The target is a Post-SET domain-containing protein from Actinomycetota.

Target sequence, possibly a single domain of the protein: MGAREERLGANEALFREVNEHVAEVAEQFIAGESPMEFSCECGDGACVEKIAMTVDEYEAVRAKATQFAVVPGHEVPDIERVVERHPNYLVIEKQDPDAEEVARETDPRT

Starting minibinder: LKTMKHFVKLVRRLKKNGMSDRVLNSIKRMLVRLFRKVLKKIFGSKRERERFERAFVRELAKI

Predicted complex (target, then binder):
Amino acid sequence: MGAREERLGANEALFREVNEHVAEVAEQFIAGESPMEFSCECGDGACVEKIAMTVDEYEAVRAKATQFAVVPGHEVPDIERVVERHPNYLVIEKQDPDAEEVARETDPRT
Amino acid sequence: LKTMKHFVKLVRRLKKNGMSDRVLNSIKRMLVRLFRKVLKKIFGSKRERERFERAFVRELAKI
Repeated sequence: MGAREERLGANEALFREVNEHVAEVAEQFIAGESPMEFSCECGDGACVEKIAMTVDEYEAVRAKATQFAVVPGHEVPDIERVVERHPNYLVIEKQDPDAEEVARETDPRT
Repeated sequence: LKTMKHFVKLVRRLKKNGMSDRVLNSIKRMLVRLFRKVLKKIFGSKRERERFERAFVRELAKI
């Protein structure tokens, strides 16, 4: 596994873990509110961007361990493809076998 | 209140995994904003909401 792909995957997994906690709390306490803030789940470990998504929108991304929500322009086209385009976020899917493995291994839901 | 403990634990784990102080502080601020919303659903008293929010901010500052 390349060091770049491993680092990208590790960063994405950490941001996804943040968002899992946000979604869990929002489901318990804030259902029916305006869109919530979620962290951009890109591989840039210095990313401080946030995405406005509802819990339902975030849960749809989480249906697949290899999909992540990112700010438009934060995708890495050589190892990911954009599977959904929204005004405020993209849903990307990891294409590289090593990136897919990291995404599945770090998925808190499986 | 479980919520606060879970967020503190999360932030500690992020720091252990090498996130910079800048990224950690960005996430801390986001979690505080979320916690404020949670407190509004739980407590009618502004004093109690502010008390719990300050405690959360204090705990995060230790990280």

Every structure and binding outcome here is a computed prediction, with no experimental measurement behind it.

What does H6K do in the binder's first helix, where His6 only grazes the target's His21? Predicted affinity holds steady, and the starting design remains the baseline. Lys6 forms a salt bridge with target Glu24, but an exposed charge pair may gain little when it competes with water.

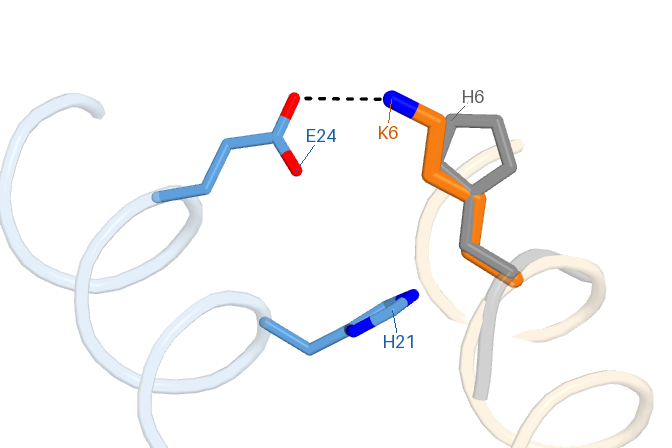
H6K beside target His21 and Glu24, with the old side chain in gray, the new one in orange and target residues in blue. Throughout, dashed lines are the polar contacts of just the one model drawn; the text goes by what most predictions agree on, which may be fewer bonds.

How do V23I and I27M fare in the second helix, where Val23 rests on target Phe15 and Ala46, and Ile27 on target Val18? Predicted affinity falls, so neither is kept. Ile23 adds target Gly45, Met27 trades Val18 for Phe15, and the binder's Met30 loses target Phe38. The longer side chains may disturb the helix's fit, though either could be responsible.

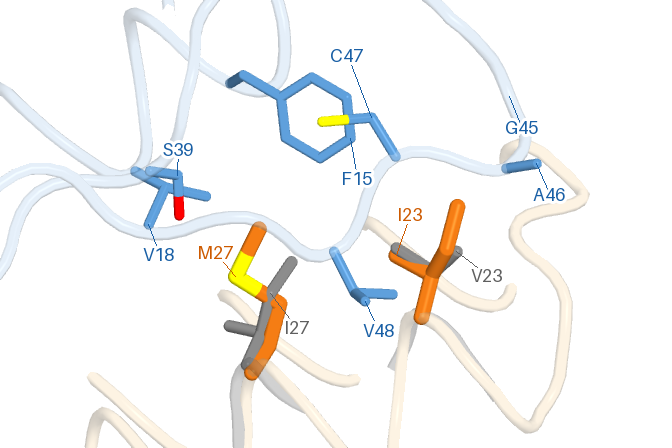
V23I and I27M with nearby target residues, including Phe15, Val18, Gly45 and Ala46.

What about L14W with S26P, given that binder Leu14 touches target Leu14 and Val18, while Ser26 meets target Val48 and hydrogen-bonds to Lys50? Predicted affinity falls sharply, and the pair is dropped. The binder cannot be placed reliably, leaving no contacts to interpret. Tryptophan may be too bulky, proline may break the second helix, or both.

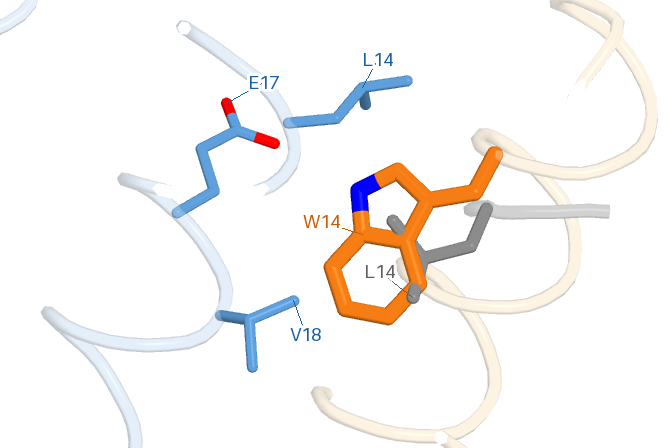
L14W with target Leu14, Glu17 and Val18.

Does R47K matter in the third helix, where Arg47 has no lasting contact with the target? Predicted affinity is essentially unchanged, and the baseline stands. Lys47 also stays clear of the target and preserves the positive charge, which probably explains the tie.

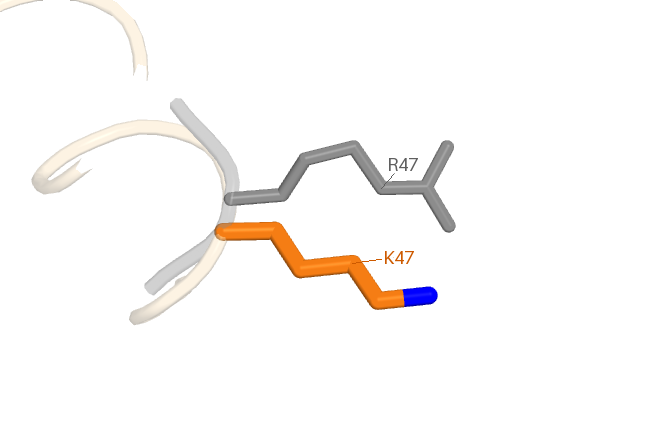
R47K, with no target residue near enough to show.

And F52E, which replaces another third-helix residue with no consistent target partner? Predicted affinity rises, and F52E enters the baseline. Glu52 makes no steady contact either, so the interface does not explain the gain. One possibility is that a negative charge suits a helix rich in arginine.

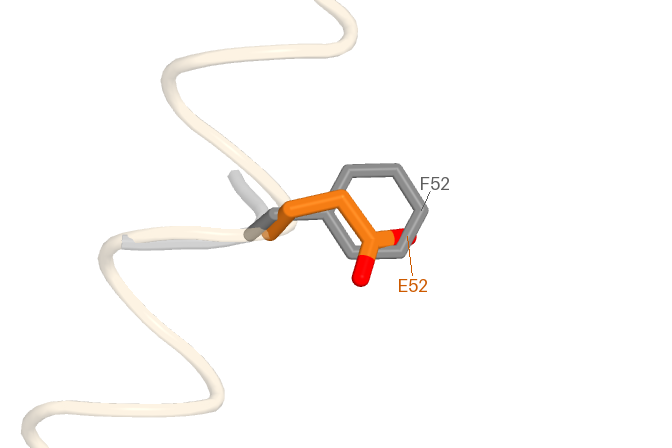
F52E, with no target residue within drawing range.

What happens when K37S shortens the second-helix lysine lying against target Ile30? There is little change in predicted affinity, and Lys37 stays. Ser37 only brushes Ile30, suggesting that this contact contributes little.

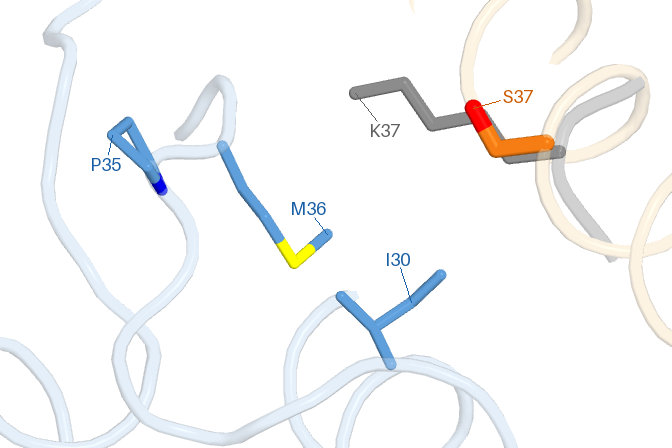
K37S with target Ile30, Pro35 and Met36.

How does F7M affect the first helix, where Phe7 leans on target His21 and Val25? Predicted affinity stays level, so the baseline keeps Phe7. Met7 gives up His21 but holds Val25, and a flexible hydrophobic chain appears to be enough here.

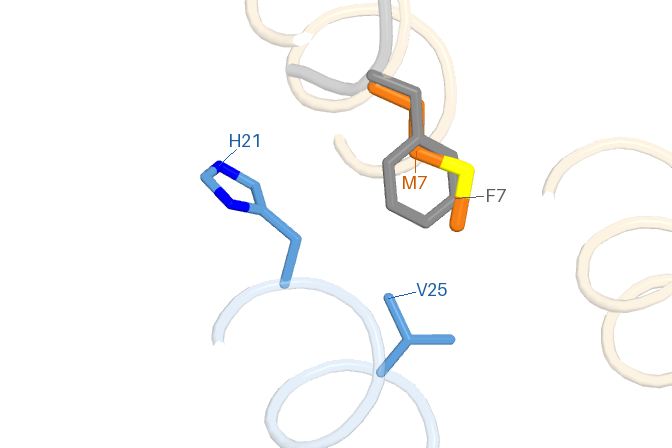
F7M with target His21 and Val25.

What follows from R33Y, at a second-helix arginine that forms a salt bridge with target Glu37? Predicted affinity falls, and the substitution is discarded. Tyr33 finds no stable partner on the target. The likely cost is the charge pair, which a neutral ring cannot replace.

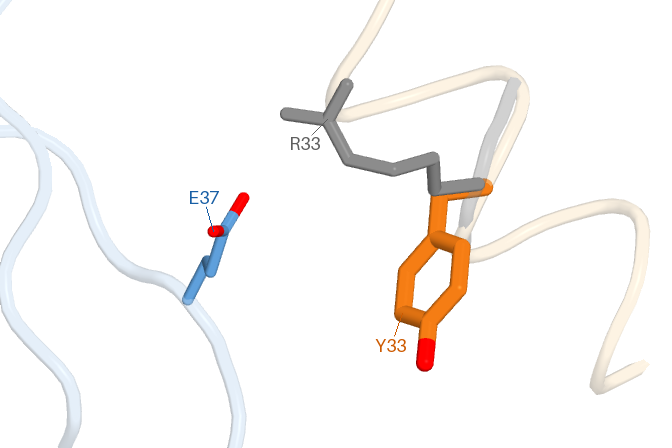
R33Y with target Glu37.

What if V23S is paired with L34Y, when Val23 touches target Phe15 and Ala46, and second-helix Leu34 touches target Val22, Val25 and Met36? The round leaves predicted affinity about where it was, and neither is adopted. Ser23 keeps Ala46 and hydrogen-bonds to the backbone of target Cys47. Tyr34 meets target Val22, Ile30, Met36 and Glu37, bonding to the Glu37 backbone, and binder Ser20 bonds to that of target Gly45. Losses may offset these gains, since binder Thr3 leaves Val25 and Met30 leaves target Phe38.

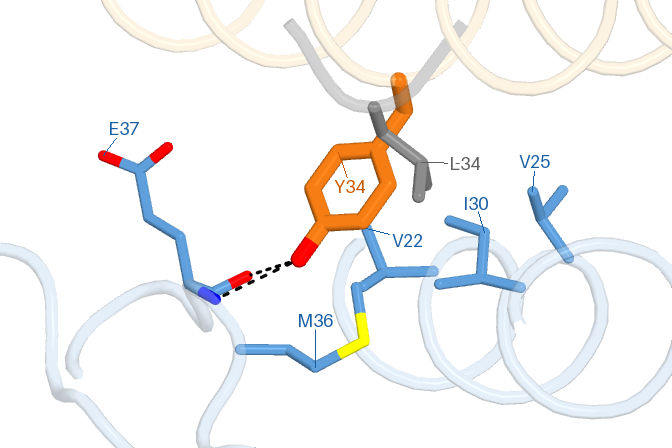
L34Y with target Val22, Val25, Ile30, Met36 and Glu37.

How does L34N alone compare, replacing that same leucine against target Val22, Val25 and Met36? Predicted affinity rises, and L34N joins F52E in the baseline. Asn34 sits against Met36 and Glu37 and hydrogen-bonds to the Glu37 backbone. Binder Lys37 moves from target Ile30 to Met36 and bonds to the backbone of Pro35, although binder Asn17 and Met19 loosen their contacts.

A compact polar side chain seems to suit the available backbone of this target strand. Tyr34 also bonded there without a net gain, so size or the accompanying V23S may have mattered.

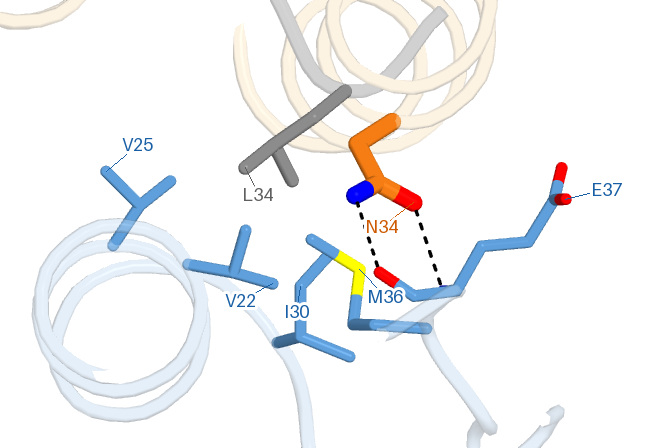
L34N with target Val22, Val25, Ile30, Met36 and Glu37.

What does M30W do in the middle of the second helix, where Met30 nestles against target Glu37, Phe38 and Lys50? Predicted affinity falls steeply, and Met30 stays. Trp30 retains those partners, adds target Val18, Val22 and Ser39, and bonds to the Glu37 backbone. However, binder Val23 loses target Phe15 and Ile27 loses Val18. The large ring probably makes its own contacts at the expense of its neighbours.

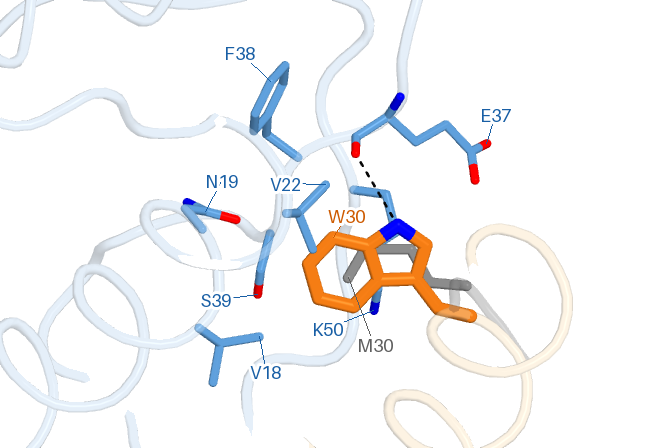
M30W among target residues including Val18, Val22, Glu37, Phe38 and Lys50.

And L14F, at the binder leucine that meets target Leu14 and Val18? The result is a fall in predicted affinity, so leucine is retained. Phe14 touches the same residues, and binder Phe7 gains target Val22. The contacts offer no clear cause, though a flat ring may fit less comfortably than a branched chain.

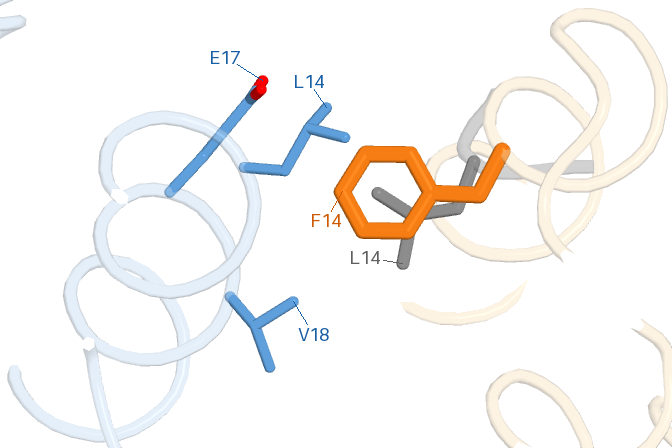
L14F with target Leu14, Glu17 and Val18.

What comes of M19F with M30L, when loop residue Met19 skims target Phe15 and Met30 contacts target Glu37, Phe38 and Lys50? Predicted affinity falls a long way, and both methionines remain. Phe19 reaches target Leu14 and Phe15, and Leu30 adds Ser39, but binder Val23 loses Phe15 and Lys37 loses target Met36. Methionine's flexibility may matter at either site, and this round cannot separate them.

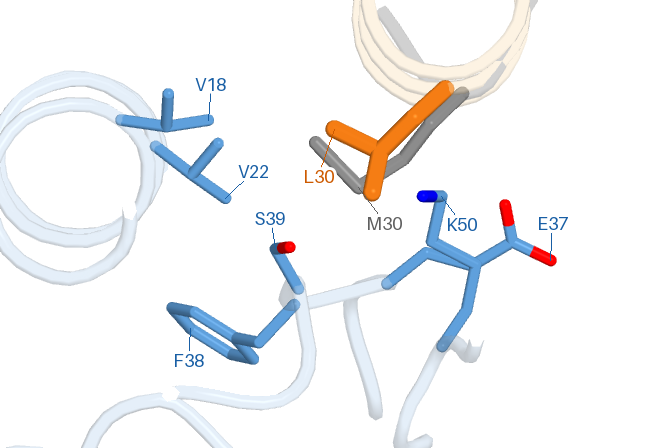
M30L among target residues including Glu37, Phe38, Ser39 and Lys50.

How about L10D with K37W, where Leu10 lies on target Glu17, Val18 and His21, and Lys37 engages target Met36 and the Pro35 backbone? Predicted affinity falls, leaving the baseline as it was. Asp10 keeps Val18 and hydrogen-bonds to His21, while Trp37 swaps both of lysine's partners for target Ile30. An acid near Glu17 could be costly, as could the lost backbone bond.

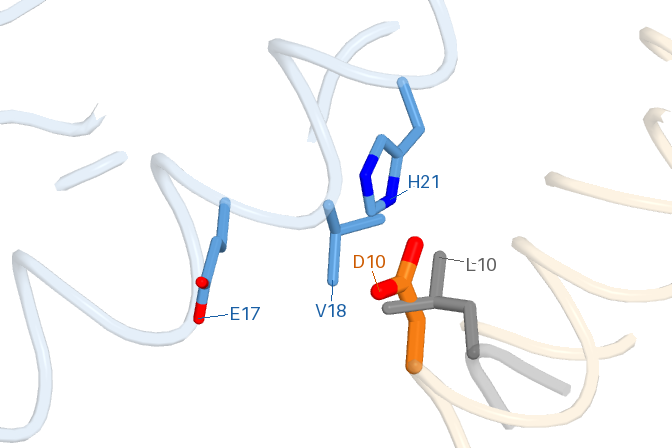
L10D with target Glu17, Val18 and His21.

What changes with R13H and I42F, given Arg13's salt bridge to target Glu17 and Ile42's contact with target Phe29? Predicted affinity hardly moves, and neither is carried forward. His13 hydrogen-bonds to Glu17 and Phe42 still meets Phe29, so each plausibly stands in for its predecessor.

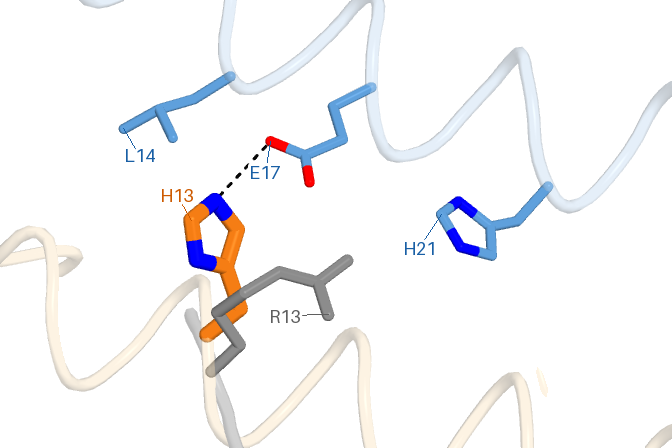
R13H with target Leu14, Glu17 and His21.

How does V23Y play out, at the valine seated against target Phe15 and Ala46? A large fall in predicted affinity rules it out. Tyr23 holds only Phe15, while binder Phe7, Leu10 and Ile27 lose target His21, Glu17 and Val18, respectively. Such scattered losses suggest that the ring lacks room and displaces the binder.

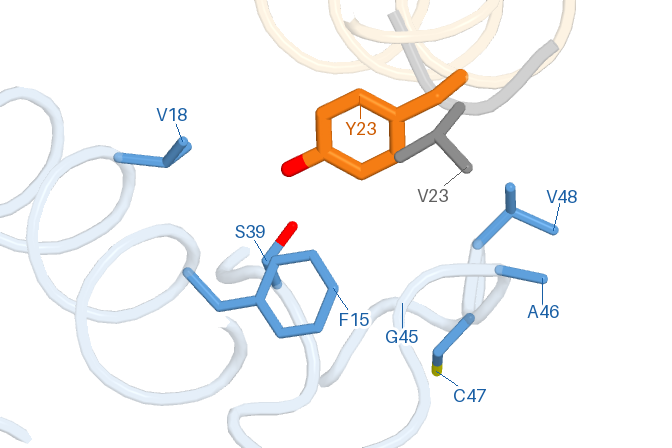
V23Y among target residues including Phe15, Val18, Ala46 and Val48.

Does T3L make a difference near the binder's start, where Thr3 touches target Val25? Predicted affinity is much the same, and Thr3 stays. Leu3 also touches Val25, so extra hydrophobic surface apparently adds little at this edge.

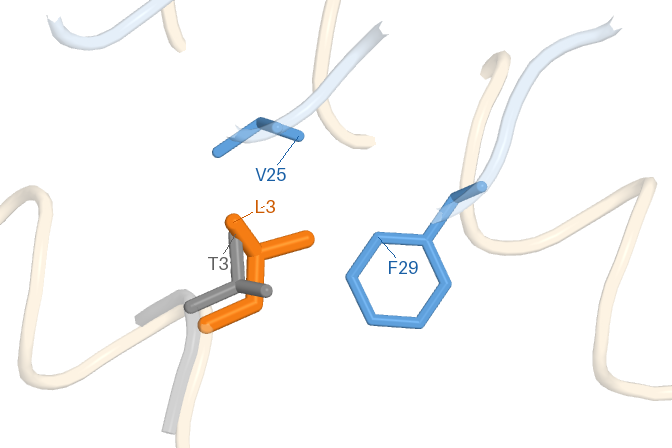
T3L with target Val25 and Phe29.

What do F7V and S26N do together, with Phe7 on target His21 and Val25, and Ser26 on target Val48 and Lys50? Predicted affinity falls, and the pair is set aside. Asn26 reproduces serine's packing and hydrogen bond, whereas Val7 has no steady hold on the target. Since the longer methionine was tolerated, valine's short reach is the likelier cause, though it is not tested alone.

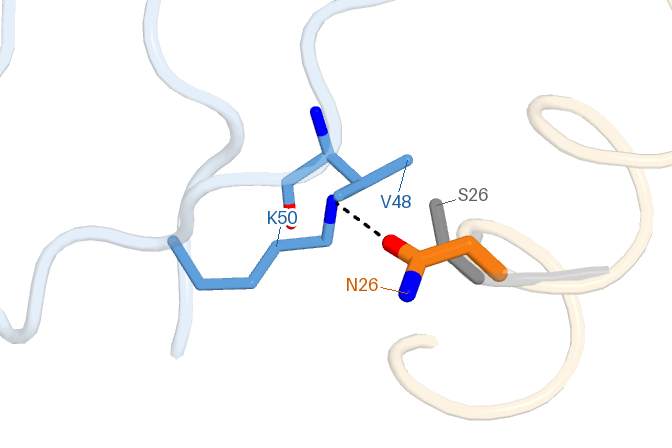
S26N with target Val48 and Lys50.

What happens when H6K is combined with R13Y, replacing the histidine that grazes target His21 and the arginine paired with target Glu17? Predicted affinity rises, and both enter the baseline. Lys6 forms a salt bridge with target Glu24, and Tyr13 lies across target Leu14 and Glu17. Binder Asn17 and Met19 regain target Leu14 and Phe15, respectively. H6K alone was neutral on an earlier baseline, which hints at a role for tyrosine's packing, but the two may work together.

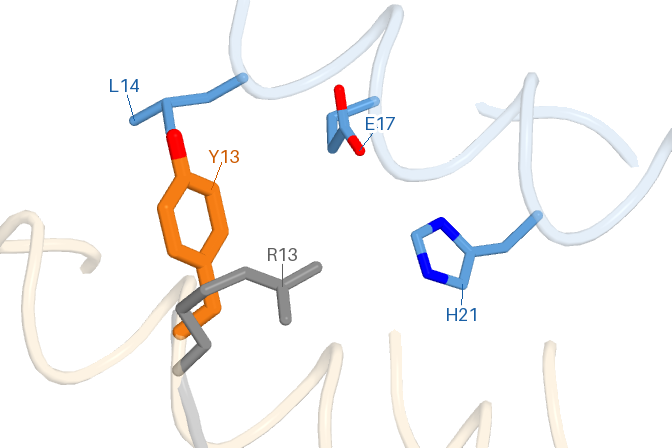
R13Y with target Leu14, Glu17 and His21.

The best design overall carries H6K, R13Y, L34N and F52E. Its predicted affinity is far above that of the start, and its interface is modelled with confidence.

Final sequence: LKTMKKFVKLVRYLKKNGMSDRVLNSIKRMLVRNFRKVLKKIFGSKREREREERAFVRELAKI

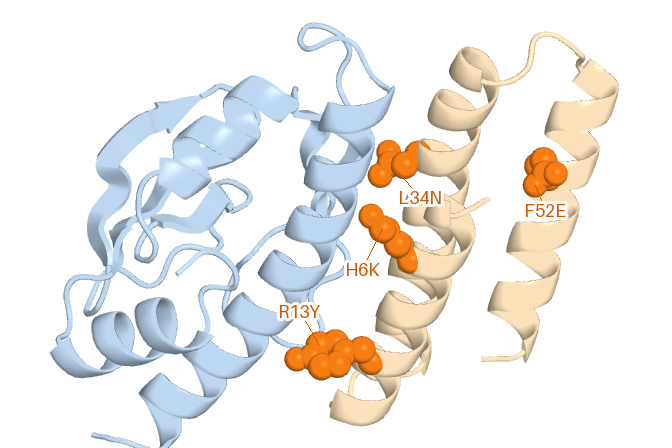
The final complex, with the target in pale blue, the binder in pale orange and the substituted side chains as orange spheres.

The predictions favor a binder whose first helix presents hydrophobic side chains at positions 7, 10 and 14 to the target helix running through Leu14, Val18, His21 and Val25. Position 7 appears to need the reach of phenylalanine or methionine, while leucine suits 10 and 14. Alongside them, the binder's Lys6 and Tyr13 are favored as a pair.

On the second helix, they favor a small residue at 23, methionine at 30, a positive charge at 33 facing target Glu37, and asparagine at 34 bonding to the target's backbone. Binder Ser26 and Lys37 add hydrogen bonds, Ile27 covers target Val18, and Val38 and Ile42 cover target Phe29. Away from the interface, glutamate is preferred to phenylalanine at 52.

The clearest things to avoid are aromatic rings at binder positions 14, 23 and 30, and removal of the charge at 33. In these models, a side chain that touches more of the target can still lower predicted affinity, particularly when its neighbours lose their own contacts.